Designing a nanobody against PurS

The target is the phosphoribosylformylglycinamidine synthase subunit PurS from Chloroflexota: MELNMQIKANIYISLKPSVSDPQGLTISQSLQQLGFNGINSVRAGKYIEVTIESPSMKYAEDEINQMCEKLLANPIIEHYKFDLIASD

The starting nanobody, numbered sequentially along its chain, is: DVQLVESGGGLVNPGGSLRLSCAASGRTSSIYKIGWFRQAPGKEREFVVAIYFDGSTSDAVSLEGRFTISRDNAKNTVYLQINSLRPEDTAVYYCASQLKGGYYVGNGPENFAYWGQGTLVTVSS

Predicted complex (target, then binder):
Amino acid sequence: MELNMQIKANIYISLKPSVSDPQGLTISQSLQQLGFNGINSVRAGKYIEVTIESPSMKYAEDEINQMCEKLLANPIIEHYKFDLIASD
Amino acid sequence: DVQLVESGGGLVNPGGSLRLSCAASGRTSSIYKIGWFRQAPGKEREFVVAIYFDGSTSDAVSLEGRFTISRDNAKNTVYLQINSLRPEDTAVYYCASQLKGGYYVGNGPENFAYWGQGTLVTVSS
């Protein structure tokens, strides 16, 4: 029987600043048509929640980072960041 | 609002050992992890080891396990044990902290919000 903690990762993924964002541009145009006239820019991104069982915070940090590098984010065009919430 | 103070640096012979201390004060319950970094003359700060709030640890593979981190929660103090000292270990050693609820992307110095003033370790050659 192993002692594991349950960890929730809140993962935020966004396009690098130099990357074009057609979804963000379309949203900005639609908001302007709805009367929101003070908009300078809109950038769209992803929010992903992952819950894992982990023996430690170190292991969890490594695992979530690997998930982001290998699948959840495209490292060519995106940045990611995350926080980890442990429950007993 | 976390303060970190390093101590324990000094002059040591090659092959010797040294223990550095990092005393934390302020909002210490908010700390996610504490890391040790070092900066040799003319070089960038490099990651050495870290300890997470649950006691788990991470270290730089290139240091061959000669650097061990530990913690005394009652004293809010983190220790760095340096064994088998070599002249290339001569550097200013810093402790630094990341806080809970901050976003985490590795052990780069840019990810640590609070820093001590550093303690000098000199290994004679």

The structures and binding effects described here may be plausible, but all are computed predictions and none is a measurement.

What does replacing the binder's Tyr52 with Trp do? The design is expected to be a weaker binder than the reference, which for now is the starting nanobody. Either residue at this CDR2 position lies against Met57, Lys58 and Glu61 of the target's helix and hydrogen bonds to Glu61. The larger ring finds no new partner, and the contacts do not explain the loss.

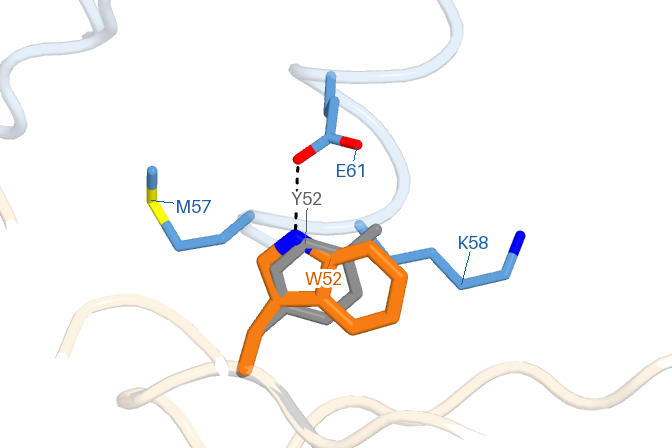
Tyr52 to Trp, with the old side chain in gray, the new one in orange and target Met57, Lys58 and Glu61 in blue. Dashes in these pictures mark polar contacts in a single prediction; a bond that most other predictions lack is treated as absent in the text.

How does the binder fare with Phe53 to Leu, Ser58 to Met and Tyr103 to Arg? A far weaker binder is expected, and no reliable complex emerges. In the reference, Phe53 touches target Met57, Ser58 touches target Lys58, and Tyr103 in CDR3 rests on target Tyr12, Lys81 and Phe82. An arginine near Lys81 could be repelled, but the three replacements cannot be judged separately.

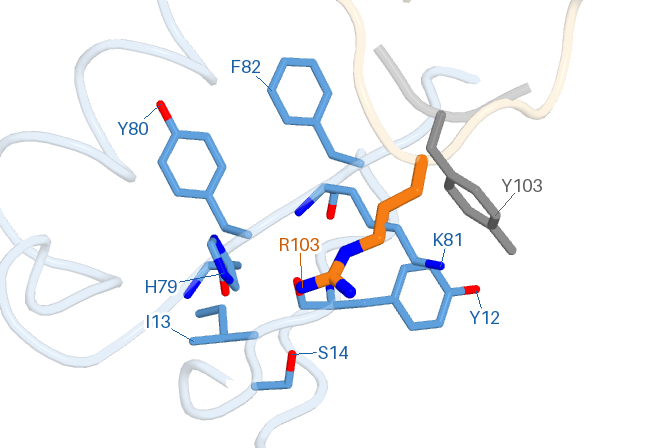
Tyr103 to Arg, laid onto the reference pose, near target Tyr12, Lys81 and Phe82.

What about Ser58 to Gln alone? This is expected to make a weaker binder. Glutamine leans on target Lys58 just as serine does, with no added hydrogen bond. A longer, more flexible side chain may cost something to hold still while returning nothing here.

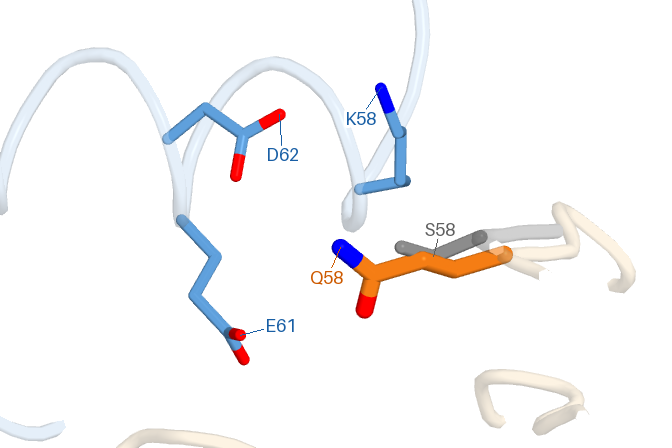
Ser58 to Gln beside target Lys58, Glu61 and Asp62.

What comes of Ser56 to Gly, Tyr103 to Pro and Tyr104 to Thr? The expected result is a much weaker binder, with no dependable placement on the target. The binder's Ser56 loses the hydroxyl that bonds to the backbone of target Lys58. Tyr104 in the reference pairs backbone to backbone with target Phe82 and covers the strand from Phe82 to Leu84. Removing both tyrosines and putting a proline next to that pairing may disrupt it, though no single cause is isolated.

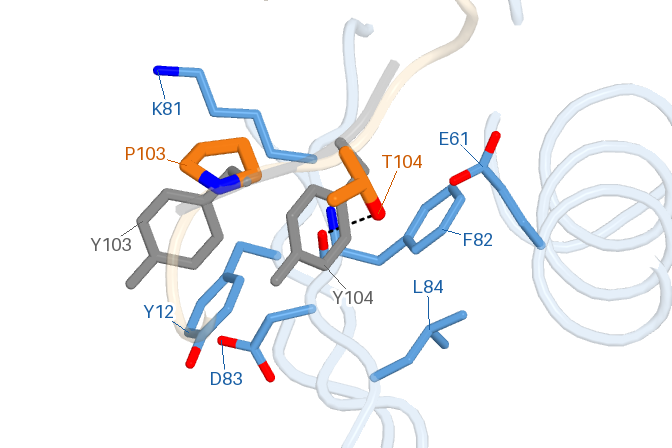
Tyr103 to Pro and Tyr104 to Thr, with target Tyr12 and Lys81 through Leu84.

And if the replacements are Tyr32 to His, Gly102 to Gln and Tyr103 to Ser? This design is expected to be a far weaker binder, and its binding mode is unresolved. The reference's Tyr32, in CDR1, touches target Met57 and hydrogen bonds to Glu61, while Gly102 only grazes target Phe82 and Asp83. Histidine's shorter reach, crowding by glutamine or the loss of the Tyr103 ring could each contribute.

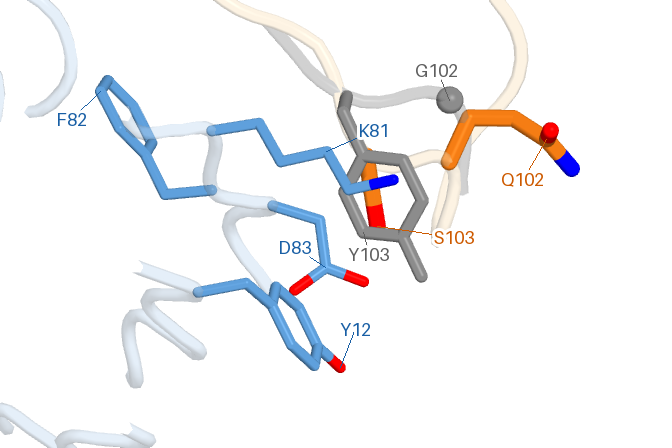
Gly102 to Gln and Tyr103 to Ser, with target Tyr12, Lys81, Phe82 and Asp83.

What happens when Tyr52 to Trp is combined with Tyr103 to Ile and Val105 to Pro? The design is expected to be a stronger binder and becomes the reference, carrying all three forward. CDR3 shifts along the target's strand. Ile103 takes over from Tyr104 the backbone pairing with target Phe82, and nestles against Phe82 and Leu84. Where Val105 touched target Lys81, Pro105 meets Asn65, Tyr80 and Phe82. The binder's Gly102 gains a backbone hydrogen bond to target Asp83, and Tyr32 now presses on target Glu61 and Leu84, while Ser58 leaves target Lys58.

Isoleucine favors strand geometry and proline stiffens a loop, which may suit this hydrophobic strand edge. Trp52 keeps the old contacts and was unfavorable alone, so the gain probably involves CDR3, but no replacement can be credited by itself.

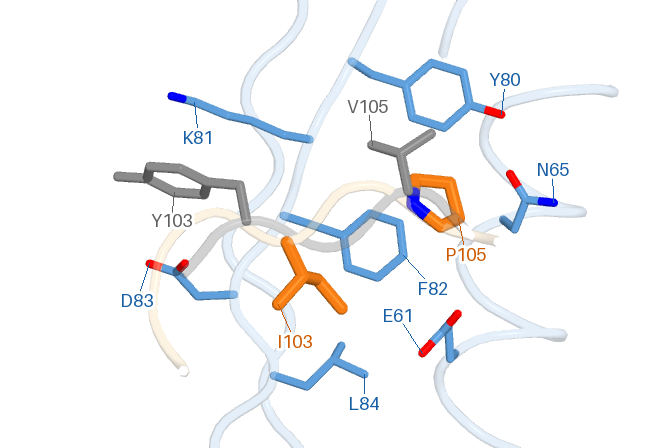
Tyr103 to Ile and Val105 to Pro, with target Asn65, Tyr80, Phe82 and Leu84.

How do Trp52 to Phe, Ile103 to Val and Tyr104 to His compare? Together they are expected to give a weaker binder. Phe52 still covers the target's helix but has no donor for the hydrogen bond to Glu61. Val103 keeps the pairing with target Phe82 yet no longer reaches Leu84. His104 touches target Lys81 as the tyrosine does, and Ser58 returns to target Lys58. Either the lost bond or the lost hydrophobic contact could account for the decline.

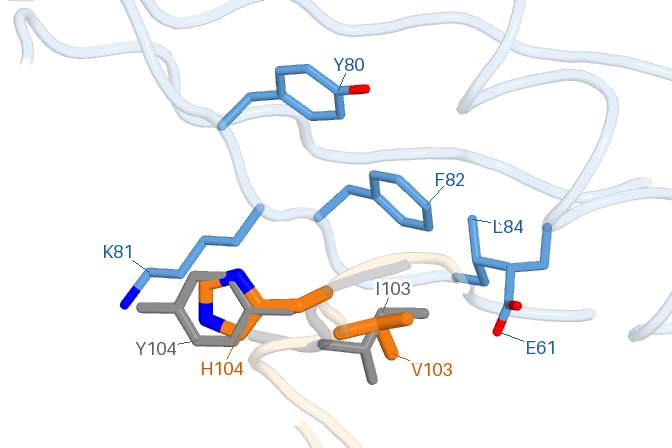
Ile103 to Val and Tyr104 to His, with target Lys81, Phe82 and Leu84.

What is the effect of Tyr104 to Ile? A stronger binder is expected, and Ile104 joins the reference. The tyrosine rests on target Lys81, whereas isoleucine only brushes Tyr80 and Lys81. The new contacts lie elsewhere: Pro105 reaches target Glu61, and Ser58 regains target Lys58. The benefit therefore seems indirect, perhaps because a smaller, branched side chain lets the loop settle.

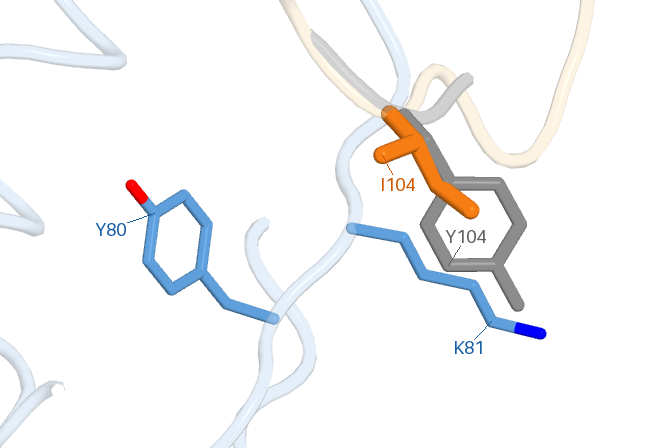
Tyr104 to Ile beside target Tyr80 and Lys81.

What does Ser58 to Gln do in this reference? The design is expected to be about as strong a binder, so serine stays. This time glutamine both touches target Lys58 and hydrogen bonds to it. That bond may just repay the cost of ordering a longer side chain, which would fit the earlier decline when no bond formed.

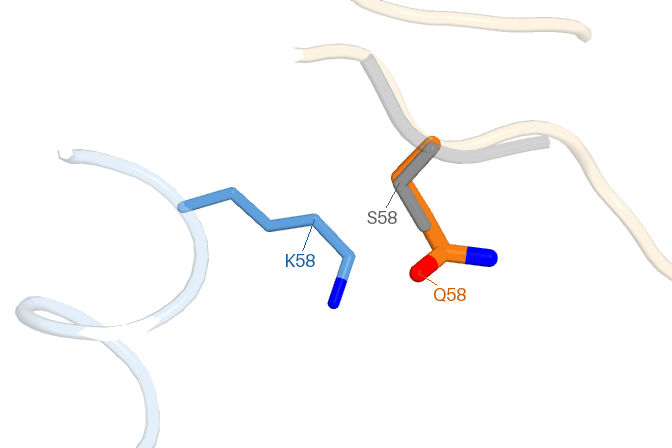
Ser58 to Gln beside target Lys58.

Where do Phe53 to Tyr, Ile103 to Phe and Gly106 to Ala lead? They are expected to produce a weaker binder. Tyr53 keeps the contact with target Met57, but Phe103 turns toward target Tyr12, Lys81 and Asp83, and the pairing with Phe82 passes to Ile104. Ala106 trades glycine's backbone bond to target Glu61 for one to Tyr80. Gly102 loses target Asp83, and Tyr32 stops pressing on Glu61 and Leu84. CDR3 appears to slide back toward its starting alignment, possibly because position 103 is aromatic again, although Ala106 could also be responsible.

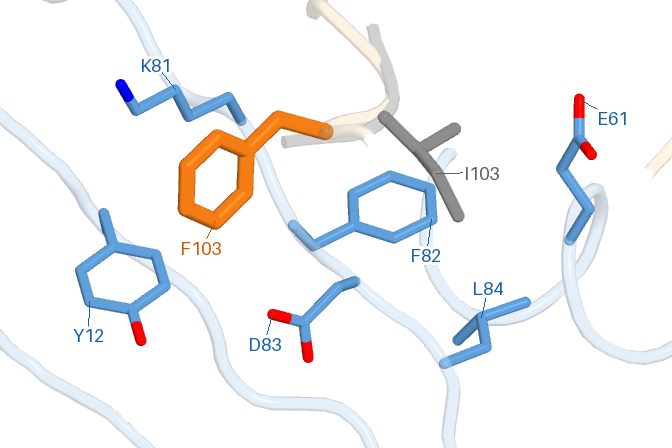
Ile103 to Phe, with target Tyr12, Lys81, Phe82 and Asp83.

What follows from Phe53 to Gly? It is expected to be neither a stronger nor a weaker binder, and the reference is kept. The ring's contact with target Met57 disappears and glycine makes no lasting contact, while the binder's Asp54 picks up target Met5. Either the ring contributes little or the new contact compensates.

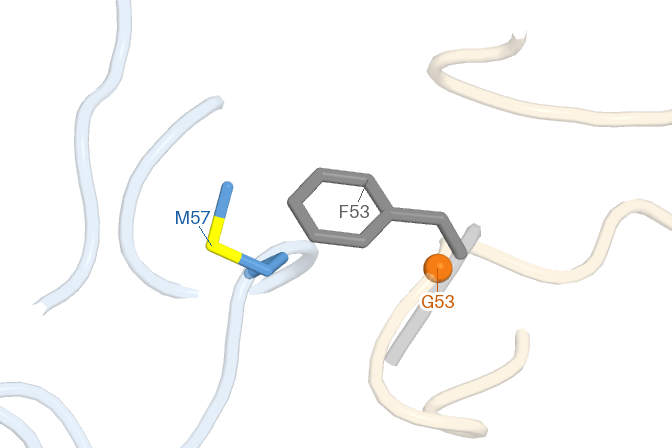
Phe53 to Gly beside target Met57.

What about Tyr32 to Lys, Trp52 to Ile and Ser58 to Thr? The design is expected to be a much weaker binder, with no trustworthy docked structure. In the reference, Tyr32 and Trp52 both lie against target Glu61 and hydrogen bond to it. Isoleucine cannot make that bond, and lysine, despite its complementary charge, lacks a flat ring. Losing both aromatics is a plausible cause, though Thr58, at the contact with target Lys58, may share in it.

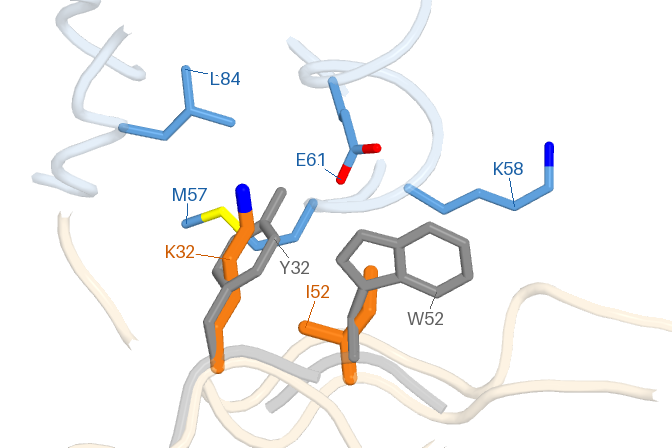
Tyr32 to Lys and Trp52 to Ile, laid onto the reference pose, with target Met57, Lys58, Glu61 and Leu84.

How does CDR2 respond to Phe53 to Trp, Asp54 to Arg and Ser56 to Glu? A far weaker binder is expected, and the complex cannot be placed with confidence. The binder's Asp54 and Ser56 had hydrogen bonded to the backbones of target Met57 and Lys58, at the start of the helix. Short, oxygen-bearing side chains suit the exposed amides of a helix start, so longer ones probably fit poorly. The bulk of Trp53 near target Met57 could matter too.

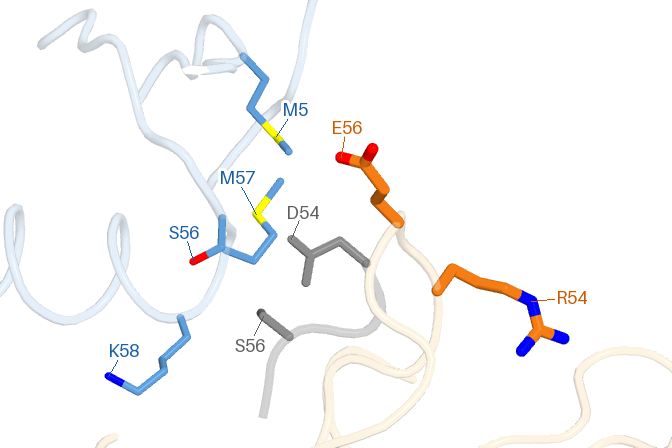
Asp54 to Arg and Ser56 to Glu, laid onto the reference pose, with target Met5, Ser56, Met57 and Lys58.

What results from Trp52 to Tyr, Pro105 to Asn and Gly106 to Ser? This is expected to be a much weaker binder. Tyr52 retains the tryptophan's contacts. Asn105 bonds to the backbone of target Tyr80 but gives up proline's contacts with Glu61 and Asn65, and Ser106 loses the bond to Glu61. Ile103 drifts toward target Tyr12 and Lys81, Gly102 releases Asp83, and Tyr32 moves toward Met57. The Pro105 and Gly106 pair may be what holds CDR3 against the helix, though neither is tested alone.

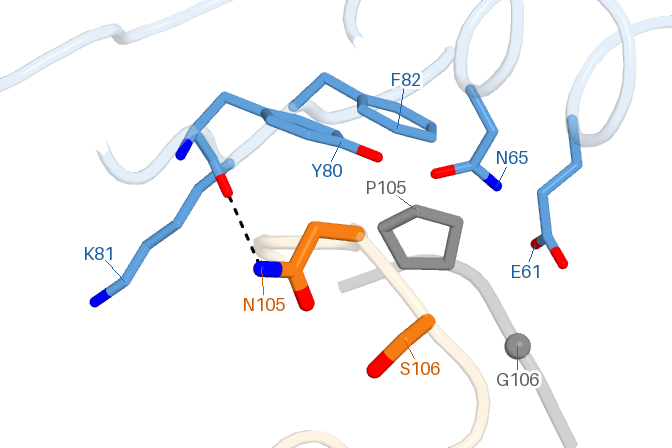
Pro105 to Asn and Gly106 to Ser, with target Glu61, Asn65, Tyr80 and Phe82.

What does Tyr32 to Leu change? The design is expected to be a weaker binder. Leucine only skims target Met57 and Glu61, losing the hydrogen bond to Glu61 and the contact with Leu84, and Trp52 no longer presses on Glu61. New backbone bonds from the binder's Lys100 and Gly102 to target Leu84 and Phe82 apparently do not compensate. Tyrosine's reach and hydroxyl seem to matter here.

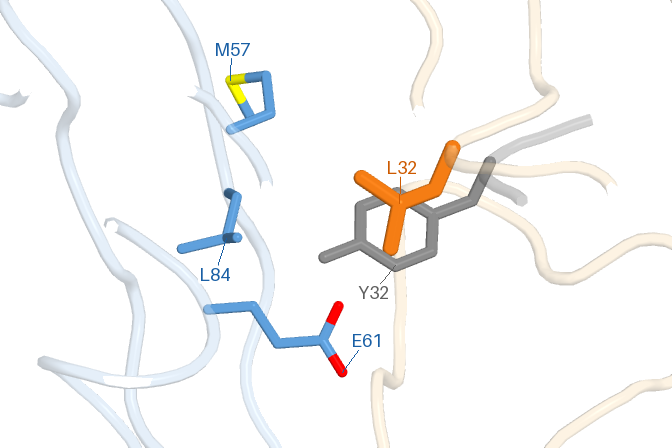
Tyr32 to Leu, with target Met57, Glu61 and Leu84.

And Lys33 to Pro? Here a far weaker binder is expected, with no convincing bound arrangement. The binder's Lys33 forms a salt bridge with target Glu61. Proline removes that charge and may also distort the backbone at the end of CDR1, and the two effects cannot be separated.

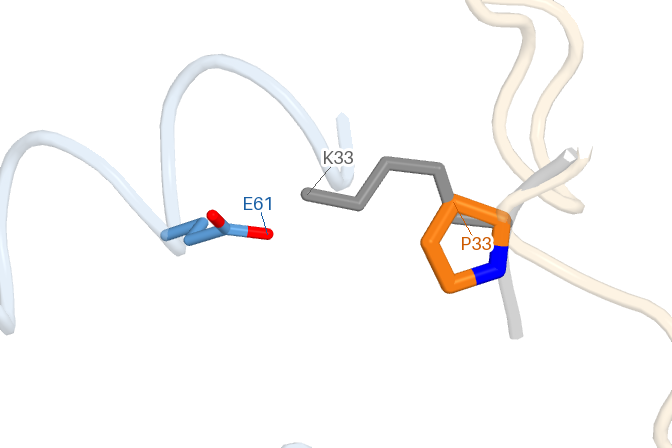
Lys33 to Pro, laid onto the reference pose, beside target Glu61.

What happens with the binder's Thr57 to Ala? The design is expected to be a much weaker binder, again without a reliable complex. Thr57 hardly touches target Lys58, so the contacts do not explain this. Threonine may instead support the shape of CDR2.

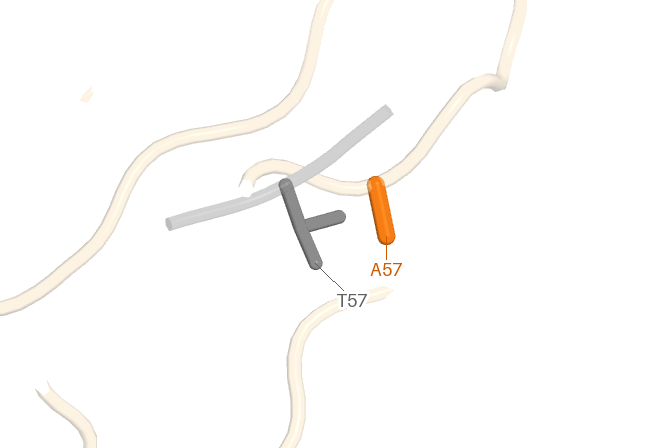
Thr57 to Ala, laid onto the reference pose, with no target residue close enough to draw.

The best design overall carries Tyr52 to Trp, Tyr103 to Ile, Tyr104 to Ile and Val105 to Pro. It is expected to be a stronger binder than the starting nanobody, with moderate confidence in its modelled interface. Its sequence is: DVQLVESGGGLVNPGGSLRLSCAASGRTSSIYKIGWFRQAPGKEREFVVAIWFDGSTSDAVSLEGRFTISRDNAKNTVYLQINSLRPEDTAVYYCASQLKGGIIPGNGPENFAYWGQGTLVTVSS

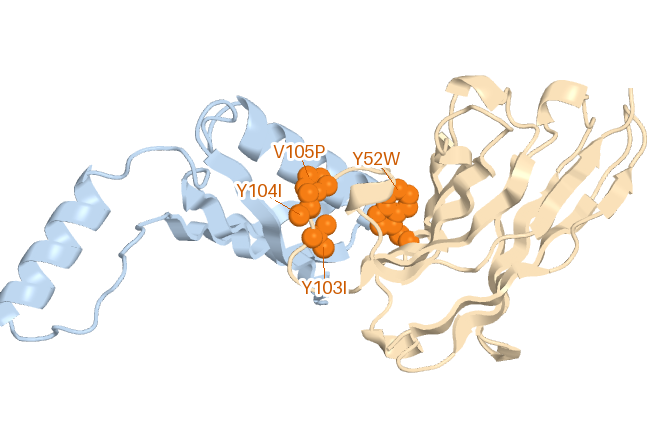
The final complex, with the target in pale blue, the binder in pale orange and the side chains that differ from the start as orange spheres.

What does this target want from a binder? The predictions favor surrounding its Glu61 with a positive charge at binder position 33 and hydrogen-bonding aromatics at 32 and 52, with tryptophan at 52 succeeding only alongside the CDR3 changes. They favor short polar residues, Asp54 and Ser56, facing the backbone at the start of the target's helix. Along the target's strand, they favor Gly102 bonding to Asp83, an isoleucine at 103 pairing with Phe82 and reaching Leu84, and isoleucine over tyrosine at 104, followed by Pro105 and Gly106 against the helix.

Binder position 53 tolerates losing its ring, and glutamine at 58 offers no predicted gain. The predictions argue against leucine at 32, proline at 33 and alanine at 57. Less certainly, because these were tried only in combination, they argue against long charged residues at 54 and 56, an aromatic at 103, and replacing Pro105 or Gly106.